Biochemist: The target is a bacterial DUF4428 domain-containing protein, possibly just one domain of it.

Target sequence: MGLFGKMFEKKTCSICGGEIGLLGNRKLEDGNLCKECAGKLSPFFSDRRASTVEQIAEQLEYREANRQKVAELNVTRTLGCDMKVMLDEDAKRFIVTRNSRWRDANPDVMDFSQVTGCDTETRETRSELTWKDDEGHSQSYDPPRYDIDYDVYVTIHVNSPYFNEITFKVNDYRIEERNSVEYREAERQAQQIREALTQLRETVREQAAAAAAPKTAQTCPFCGATTVPDAQGRCEYCGGAMG

Starting minibinder: GISDRELRELFRAFSREFFRRADQDEDFDEYDEDDDEEEFDEDEEEDIDDLMDDVEELFRPFARTPRGRRLLRIFLRAFRRELRRRRREARRRR

Computed backbone of the complex, before any changes:
Amino acid sequence: MGLFGKMFEKKTCSICGGEIGLLGNRKLEDGNLCKECAGKLSPFFSDRRASTVEQIAEQLEYREANRQKVAELNVTRTLGCDMKVMLDEDAKRFIVTRNSRWRDANPDVMDFSQVTGCDTETRETRSELTWKDDEGHSQSYDPPRYDIDYDVYVTIHVNSPYFNEITFKVNDYRIEERNSVEYREAERQAQQIREALTQLRETVREQAAAAAAPKTAQTCPFCGATTVPDAQGRCEYCGGAMG
Amino acid sequence: GISDRELRELFRAFSREFFRRADQDEDFDEYDEDDDEEEFDEDEEEDIDDLMDDVEELFRPFARTPRGRRLLRIFLRAFRRELRRRRREARRRR
């Protein structure tokens, strides 16, 4: 088999069977994926090349089931600016998306209980300023001058089989100084996201812990026995209501 | 983007040059030079990355010596650079 023959063999998508062009392939550990099928994967998923066809098929089933969860989502609170964290506080679920038509975009729906952490970070970027001489060449100033830009990032850590974190920039506007109104607003939004997700996770944990709490022994008001009420709240010795 | 026919033609031309240099035992300098530094579209880079993995695999048997590995590295870099250039040109024509 010649080198060129092997290079130009037709590839087919391991999921849908469609033909894949030479620049259209998305490689898997044990197969190939067309752009259409790859586009259905979670935008937060990053392990494609190390994933098997079976693992990708499982994720695509999850992504299809996710459409129903999106349809059922009733947003009660929205945080963020460009990238939004949209909360359904009643169903205890949320999405992270920048798409205004998110119901059609199938954003991953996550439970508050899946959040394992939330961090914020400010990143600095320095860019040297230049000027153009009479020949159109870029020249440094003497001394060199710089633009400094700040960006505020949030990272949400998630317990999911398909991704473990979501990182995004909070500000969709330029921030030139740490003591600016722009910086304070971006930091405020980042902290609001962090605090909301932390508080909601703790509420879910507290409710689960309360439901699982062991019953404690009480004194029966009818017979005086110290015992644990049964499933109906009754004393095992006399049948009287204890609670 | 570029057509499959254009890609095949480009690959054939670069492969011909690779084997010409390998057969002629030429001295060559490895040269790390950036001619154009535009921001890369992540989706387009992913297309190219997947293709370049296939190309590198096909040429691996010809790069078992230090000279062959150096030649392959130069070849892959030149090929990727030309792919980026042609994709930028195709985008402008749309």
């Amino acid at each position: 088999m010649g080198l060129f023959g092997k290079m130009f063999e037709k590839k087919t998508c391991s999921i849908c069977g469609g033909e894949i062009g030479l620049l259209g392939n998305r490689k898997l550990e044990d197969g190939n994926l067309c752009k259409e099928c790859a586009g259905k994967l979670s935008p937060f998923f990053s392990d494609r090349r190390a994933s098997t066809v079976e693992q990708i098929a499982e994720q695509l089933e999850y992504r299809e089931a996710n459409r129903q969860k999106v349809a059922e989502l009733n947003v009660t609170r929205t945080l963020g600016c460009d990238m939004k964290v949209m909360l359904d506080e009643d169903a205890k679920r949320f999405i992270v998306t920048r798409n205004s038509r998110w119901r059609d975009a199938n954003p991953d729906v996550m439970d508050f209980s899946q959040v394992t952490g939330c961090d914020t970070e400010t990143r600095e970027t320095r860019s040297e300023l230049t000027w153009k001489d009479d020949e159109g060449h870029s020249q440094s100033y003497d001394p060199p001058r710089y633009d400094i830009d700040y960006d505020v990032y949030v990272t949400i850590h998630v317990n999911s089989p398909y991704f473990n974190e979501i990182t995004f920039k909070v500000n969709d506007y330029r921030i030139e100084e740490r003591n600016s109104v722009e910086y304070r607003e971006a930091e405020r939004q980042a902290q609001q996201i962090r605090e909301a997700l932390t508080q909601l996770r703790e509420t879910v944990r507290e409710q689960a812990a309360a439901a699982a709490a062991p019953k404690t022994a009480q004194t029966c008001p009818f017979c005086g026995a110290t015992t644990v009420p049964d499933a109906q709240g009754r004393c095992e010795y006399c049948g009287g209501a204890m609670g | 983007g570029i057509s499959d026919r254009e890609l095949r033609e480009l690959f054939r031309a670069f492969s011909r040059e690779f084997f010409r240099r390998a057969d002629q035992d030429e001295d060559f300098d490895e040269y790390d030079e950036d001619d154009d530094e535009e921001e890369f579209d992540e989706d387009e880079e992913e297309d190219i990355d997947d293709l370049m993995d296939d190309v590198e695999e096909l040429f691996r048997p010809f790069a078992r010596t230090p000279r062959g590995r150096r030649l392959l590295r130069i070849f892959l870099r030149a090929f990727r650079r030309e792919l980026r250039r042609r994709r930028r040109e195709a985008r402008r024509r749309r």

What is the site like?

Structural biologist: It has a hydrophobic patch, formed by the target's Leu3, Phe4, Met7, Phe8, Leu22 and Leu23, beside a basic one, formed by Lys11, Arg26, Lys27, Lys35, Arg48 and Arg49. The binder faces them mainly with its first two helices. Every structure and effect here is computed, not measured, with outcomes resting on a structure prediction model's rating of the interface.

Biochemist: What does Asp4Asn+Leu7Gly do to the binder?

Structural biologist: It is predicted to destabilize the complex greatly. Asp4 originally hydrogen-bonds to the backbone of target Leu22, while Leu7 packs against target Leu22 and Leu23. Glycine removes that side chain and may weaken the first helix, but the variant has no reliable pose to check.

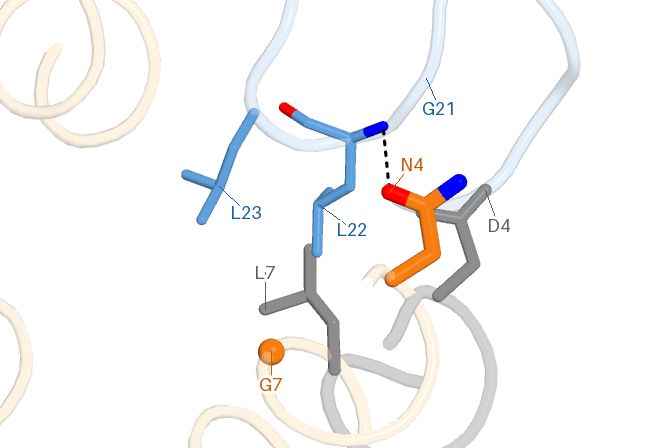
Asp4Asn+Leu7Gly near target Gly21, Leu22 and Leu23, with old side chains gray, new ones orange and target residues blue. These views use one predicted model apiece and draw its polar contacts as dashes; the text follows the consensus of the predictions, so the two can differ.

Biochemist: And Asp4Val+Asp50Trp+Arg87Ile?

Structural biologist: Predicted affinity is much lower, again without a trustworthy pose. Valine cannot make Asp4's side-chain hydrogen bond, and tryptophan cannot replace Asp50's salt bridges to target Arg48 and Arg49. Those losses may outweigh any relief from removing Arg87's positive charge near target Lys35.

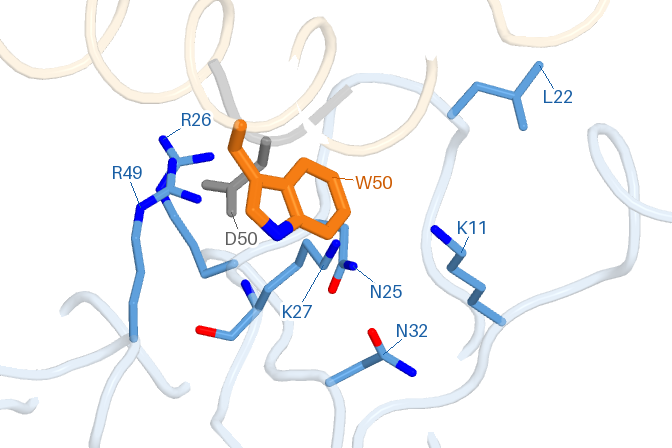
Asp50Trp laid onto the earlier design's pose, near target Arg26, Lys27 and Arg49.

Biochemist: What about Ser15Ala+Glu46Asp?

Structural biologist: That comes out behind in the prediction, and its placement is uncertain. Ser15 rests against target Phe4, and Glu46 pairs with target Arg26 and Arg48. Aspartate keeps the charge but is shorter and less suited to a helix, which might matter here.

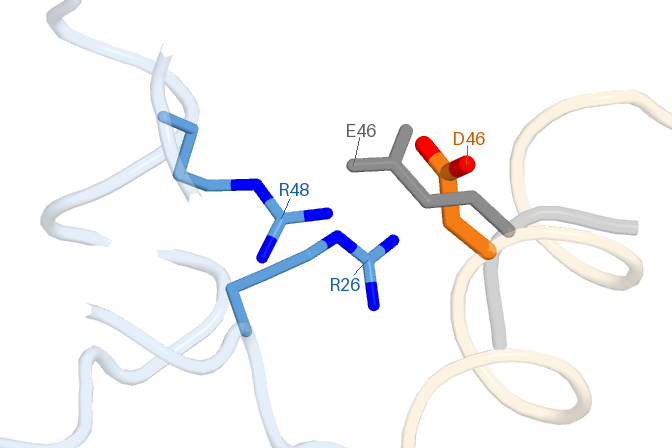
Glu46Asp beside target Arg26 and Arg48.

Biochemist: How does Arg12Ile+Glu46Leu+Asp50Glu fare?

Structural biologist: The modelled interface deteriorates sharply. The mutations alter Arg12's packing on target Phe4, remove Glu46's charge and lengthen the acid facing target Arg48 and Arg49. With no dependable pose, I cannot say which matters.

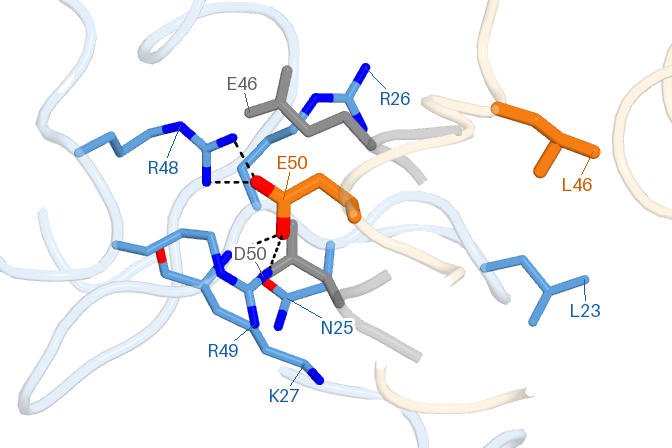
Asp50Glu and Glu46Leu near target Arg26, Lys27, Arg48 and Arg49.

Biochemist: And Arg8Lys+Asp53Gly+Asp54Leu?

Structural biologist: It is inferior by the score and cannot be placed confidently, so the starting sequence remains the working design. Arg8 lies against target Phe8 and Leu22. Asp53 pairs with target Arg49, and Asp54 with target Lys11 and Lys27, so removing both acids plausibly weakens attraction to the basic patch.

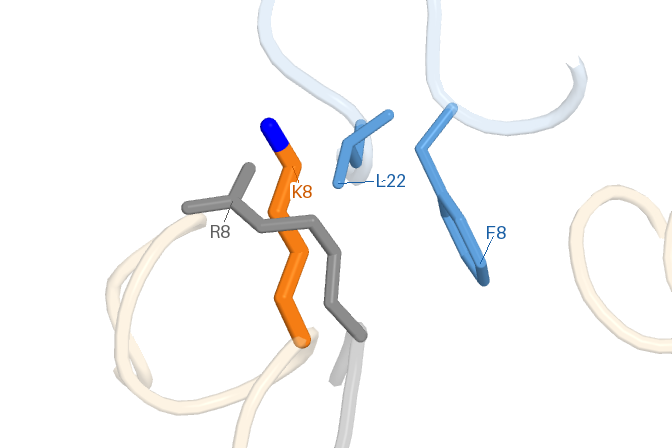
Arg8Lys beside target Phe8 and Leu22.

Biochemist: What happens with Phe40Leu+Asp50Glu?

Structural biologist: The modelled interface improves, making this the working design. Glu50 keeps the salt bridges to target Arg48 and Arg49 and adds one to Lys27, although binder Leu7 loses touch with target Leu23. Glutamate's longer reach may help. Neither residue at binder position 40, in a loop, makes a lasting target contact, but an indirect contribution is possible.

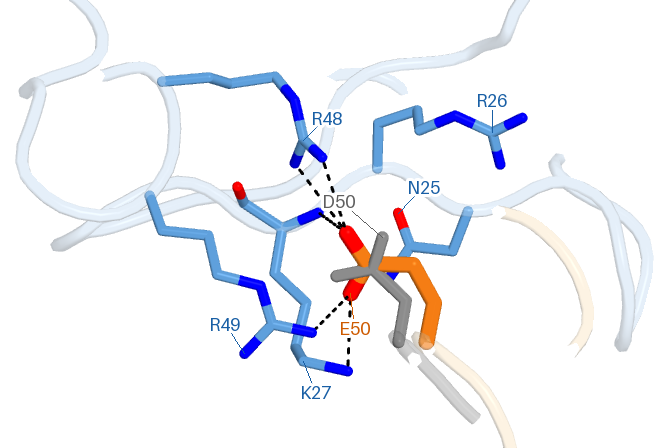
Asp50Glu among target Lys27, Arg48 and Arg49.

Biochemist: From there, what does Ser15Ala+Ile48Val give?

Structural biologist: Predicted affinity is lower. Position 15 has no consistent target contact before or after, and Ile48 only grazes target Leu23, which valine no longer does. Elsewhere, binder Ile2, Phe19 and Leu51 lose packing on target Leu23, Leu3 and Met7, respectively. The smaller residue may support the helices less well.

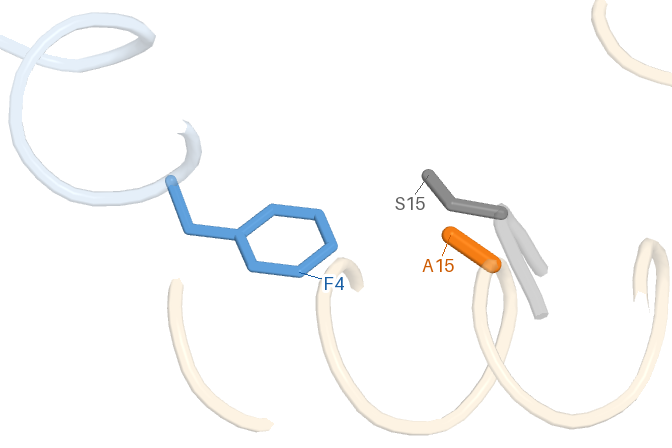
Ser15Ala near target Phe4.

Biochemist: And Ser15Ala+Leu51Phe?

Structural biologist: This pair comes out ahead in the prediction and becomes the working design. Leu51 touches target Met7 and Leu23, whereas Phe51 also reaches Phe8 and Leu22. Binder Leu7 regains target Leu23, though Ile2 loses it. Since Ala15 makes no steady contact and also appears in losing trials, the likelier explanation is that the ring fills the hydrophobic patch better.

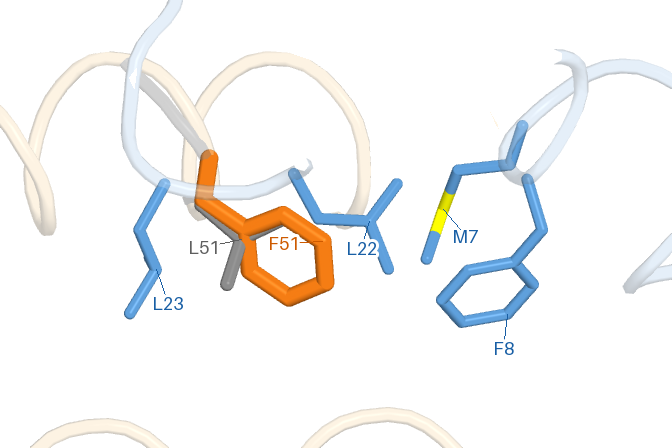
Leu51Phe among target Met7, Phe8, Leu22 and Leu23.

Biochemist: What of Arg8Met+Asp54Glu?

Structural biologist: The prediction is essentially unchanged, so neither mutation is kept. Methionine packs on target Phe8 as arginine does, suggesting that the charge is dispensable there. Glu54 keeps Asp54's salt bridge to target Lys11 but loses Lys27 and Met7, while binder Phe59 picks up target Phe4.

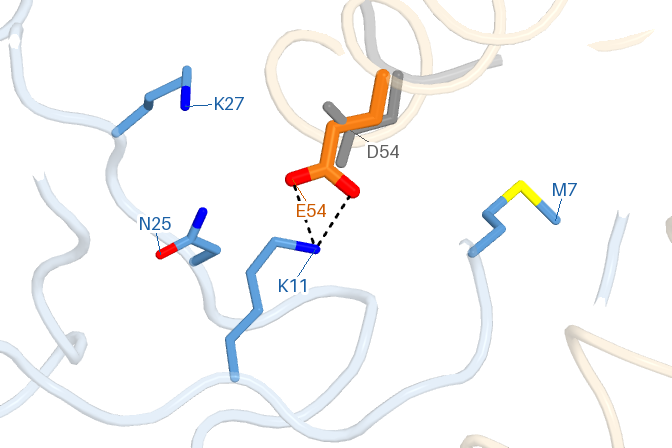
Asp54Glu near target Met7, Lys11 and Lys27.

Biochemist: How about Asp43Glu+Glu46Leu+Leu58Phe?

Structural biologist: It is predicted to stabilize the complex, and all three mutations join the working design. Phe58 packs on target Phe4 and Met7, where leucine touches Leu3 and Met7. Binder Phe59 also gains target Phe4, and Arg12 gains target Phe8. Glu43 keeps the salt bridge to target Lys35 but loses Arg26, while Leu46 lies against target Arg26 and gives up glutamate's salt bridges. Aromatic packing may more than repay those losses, though no mutation is isolated.

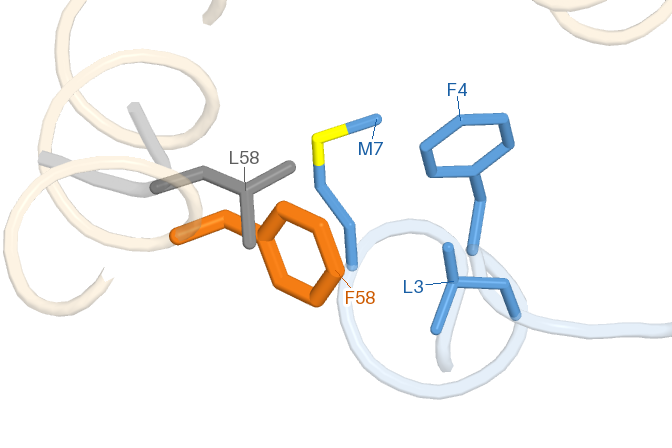
Leu58Phe beside target Leu3, Phe4 and Met7.

Biochemist: And Phe51Val+Phe58Asn?

Structural biologist: That is far inferior by the score. Val51 still touches target Phe8 and Leu23 but loses Leu22. Asn58 keeps target Met7 and hydrogen-bonds to the backbone of Leu3, but loses Phe4. Small or polar side chains probably cover this greasy surface too poorly for a new hydrogen bond to compensate.

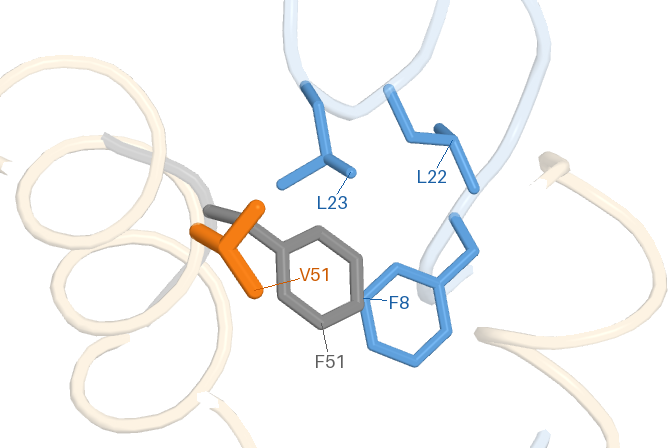
Phe51Val beside target Phe8, Leu22 and Leu23.

Biochemist: What does Asp4Glu+Met52Lys do?

Structural biologist: Predicted affinity is far lower, and no convincing pose emerges. Asp4 sits against target Gly21 and Leu22, and glutamate may be too long to keep its hydrogen bond to the Leu22 backbone. Met52 has no regular target contact, so lysine might instead disturb the binder's own packing.

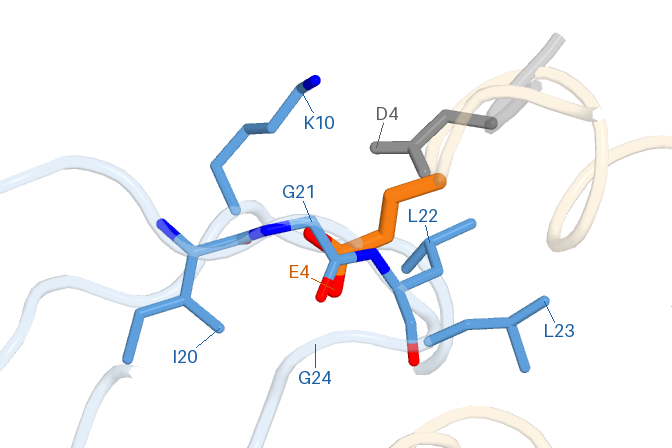
Asp4Glu laid onto the earlier design's pose, near target Gly21, Leu22 and Leu23.

Biochemist: And Phe58Leu+Phe59Val?

Structural biologist: The modelled interface deteriorates severely, leaving the pose unresolved. Both original rings pack on target Phe4, and Phe58 also meets Met7. Earlier working designs tolerate Leu58 alongside Phe59, so I suspect the loss of Phe59, or of both rings together.

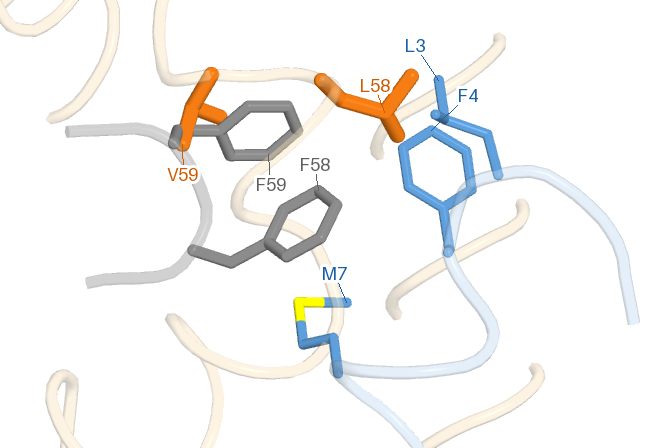
Phe58Leu+Phe59Val laid onto the earlier design's pose, near target Leu3, Phe4 and Met7.

Biochemist: How does Arg8Val+Leu46Trp+Asp54Tyr compare?

Structural biologist: It comes out behind in the prediction. Val8 and Trp46 keep their predecessors' packing on target Phe8 and Arg26, respectively. Tyr54 packs and hydrogen-bonds with target Met7 and Lys11, but gives up the salt bridges to Lys11 and Lys27. Binder Phe58 also slips off target Phe4. The lost charge pairing or the shifted packing could be responsible.

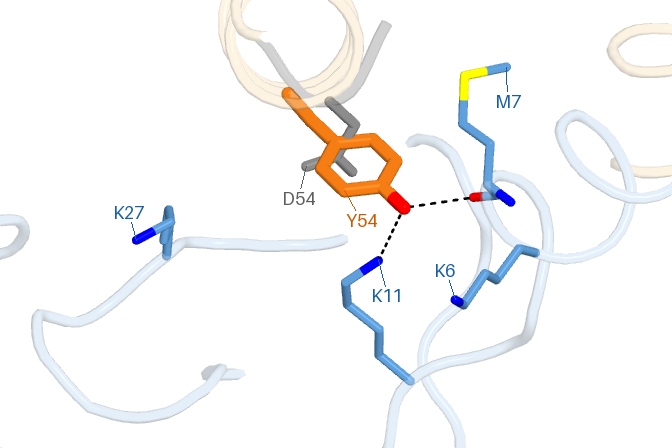
Asp54Tyr near target Met7, Lys11 and Lys27.

Biochemist: And Leu46Glu+Glu50Asp?

Structural biologist: Restoring these starting residues is predicted to destabilize the complex. Glu46 recovers salt bridges to target Arg26 and Arg48, and Asp50 keeps those to Arg48 and Arg49 while packing on Asn25, Arg26 and Lys27. Binder Phe59 loses target Phe4 and Asp4 loses target Gly21, but overall the contacts do not explain the decline.

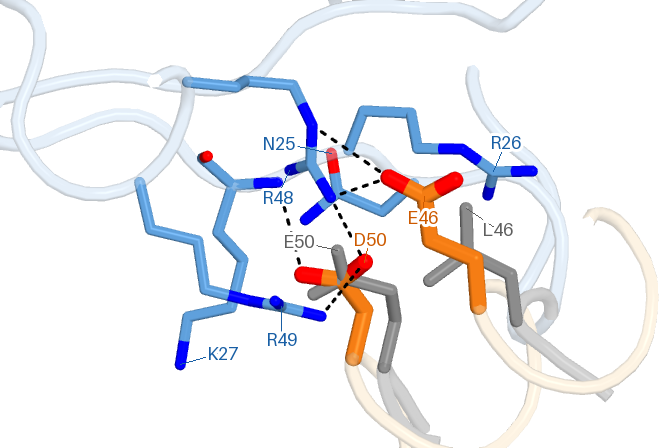
Glu50Asp and Leu46Glu near target Arg26, Lys27, Arg48 and Arg49.

Biochemist: Which design is best overall?

Structural biologist: The one carrying Ser15Ala+Phe40Leu+Asp43Glu+Glu46Leu+Asp50Glu+Leu51Phe+Leu58Phe. It is far superior to the start by the score, and its interface is confidently predicted.

Final sequence: GISDRELRELFRAFAREFFRRADQDEDFDEYDEDDDEEELDEEEELDIDEFMDDVEEFFRPFARTPRGRRLLRIFLRAFRRELRRRRREARRRR

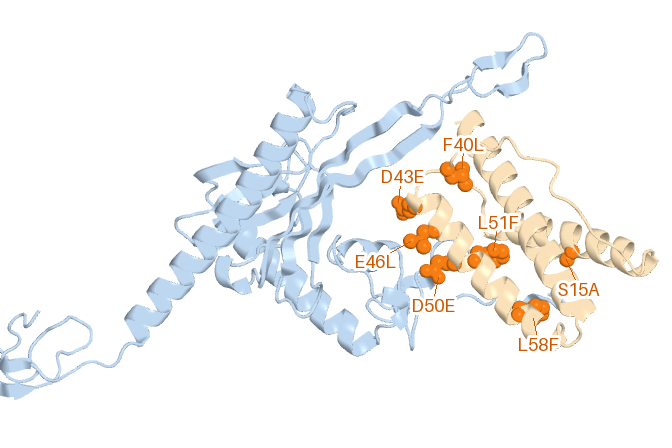
The final complex, with the target pale blue, the binder pale orange and side chains that differ from the start as orange spheres.

Biochemist: So what does this target want from a binder?

Structural biologist: The predictions favor large hydrophobic side chains over its greasy patch: binder Phe51 against target Phe8, Leu22 and Leu23, and binder Phe11, Phe58 and Phe59 around target Phe4. On the first helix, they favor keeping Leu7 and the short Asp4, which hydrogen-bonds to the backbone of target Leu22.

Along the basic patch they favor acids on the second helix: Glu43 for target Lys35, Asp47 for Arg26 and Lys35, Glu50 for Arg48 and Arg49, Asp53 for Arg49, and an acid at 54 for Lys11. More salt bridges are not automatically better, as the best design has leucine at binder position 46.

Because the mutations come in groups, individual preferences remain inferences. With that caution, the predictions argue against shrinking the binder's rings at 51, 58 and 59, replacing its Asp4 or Leu7, or removing its acids at 50, 53 and 54.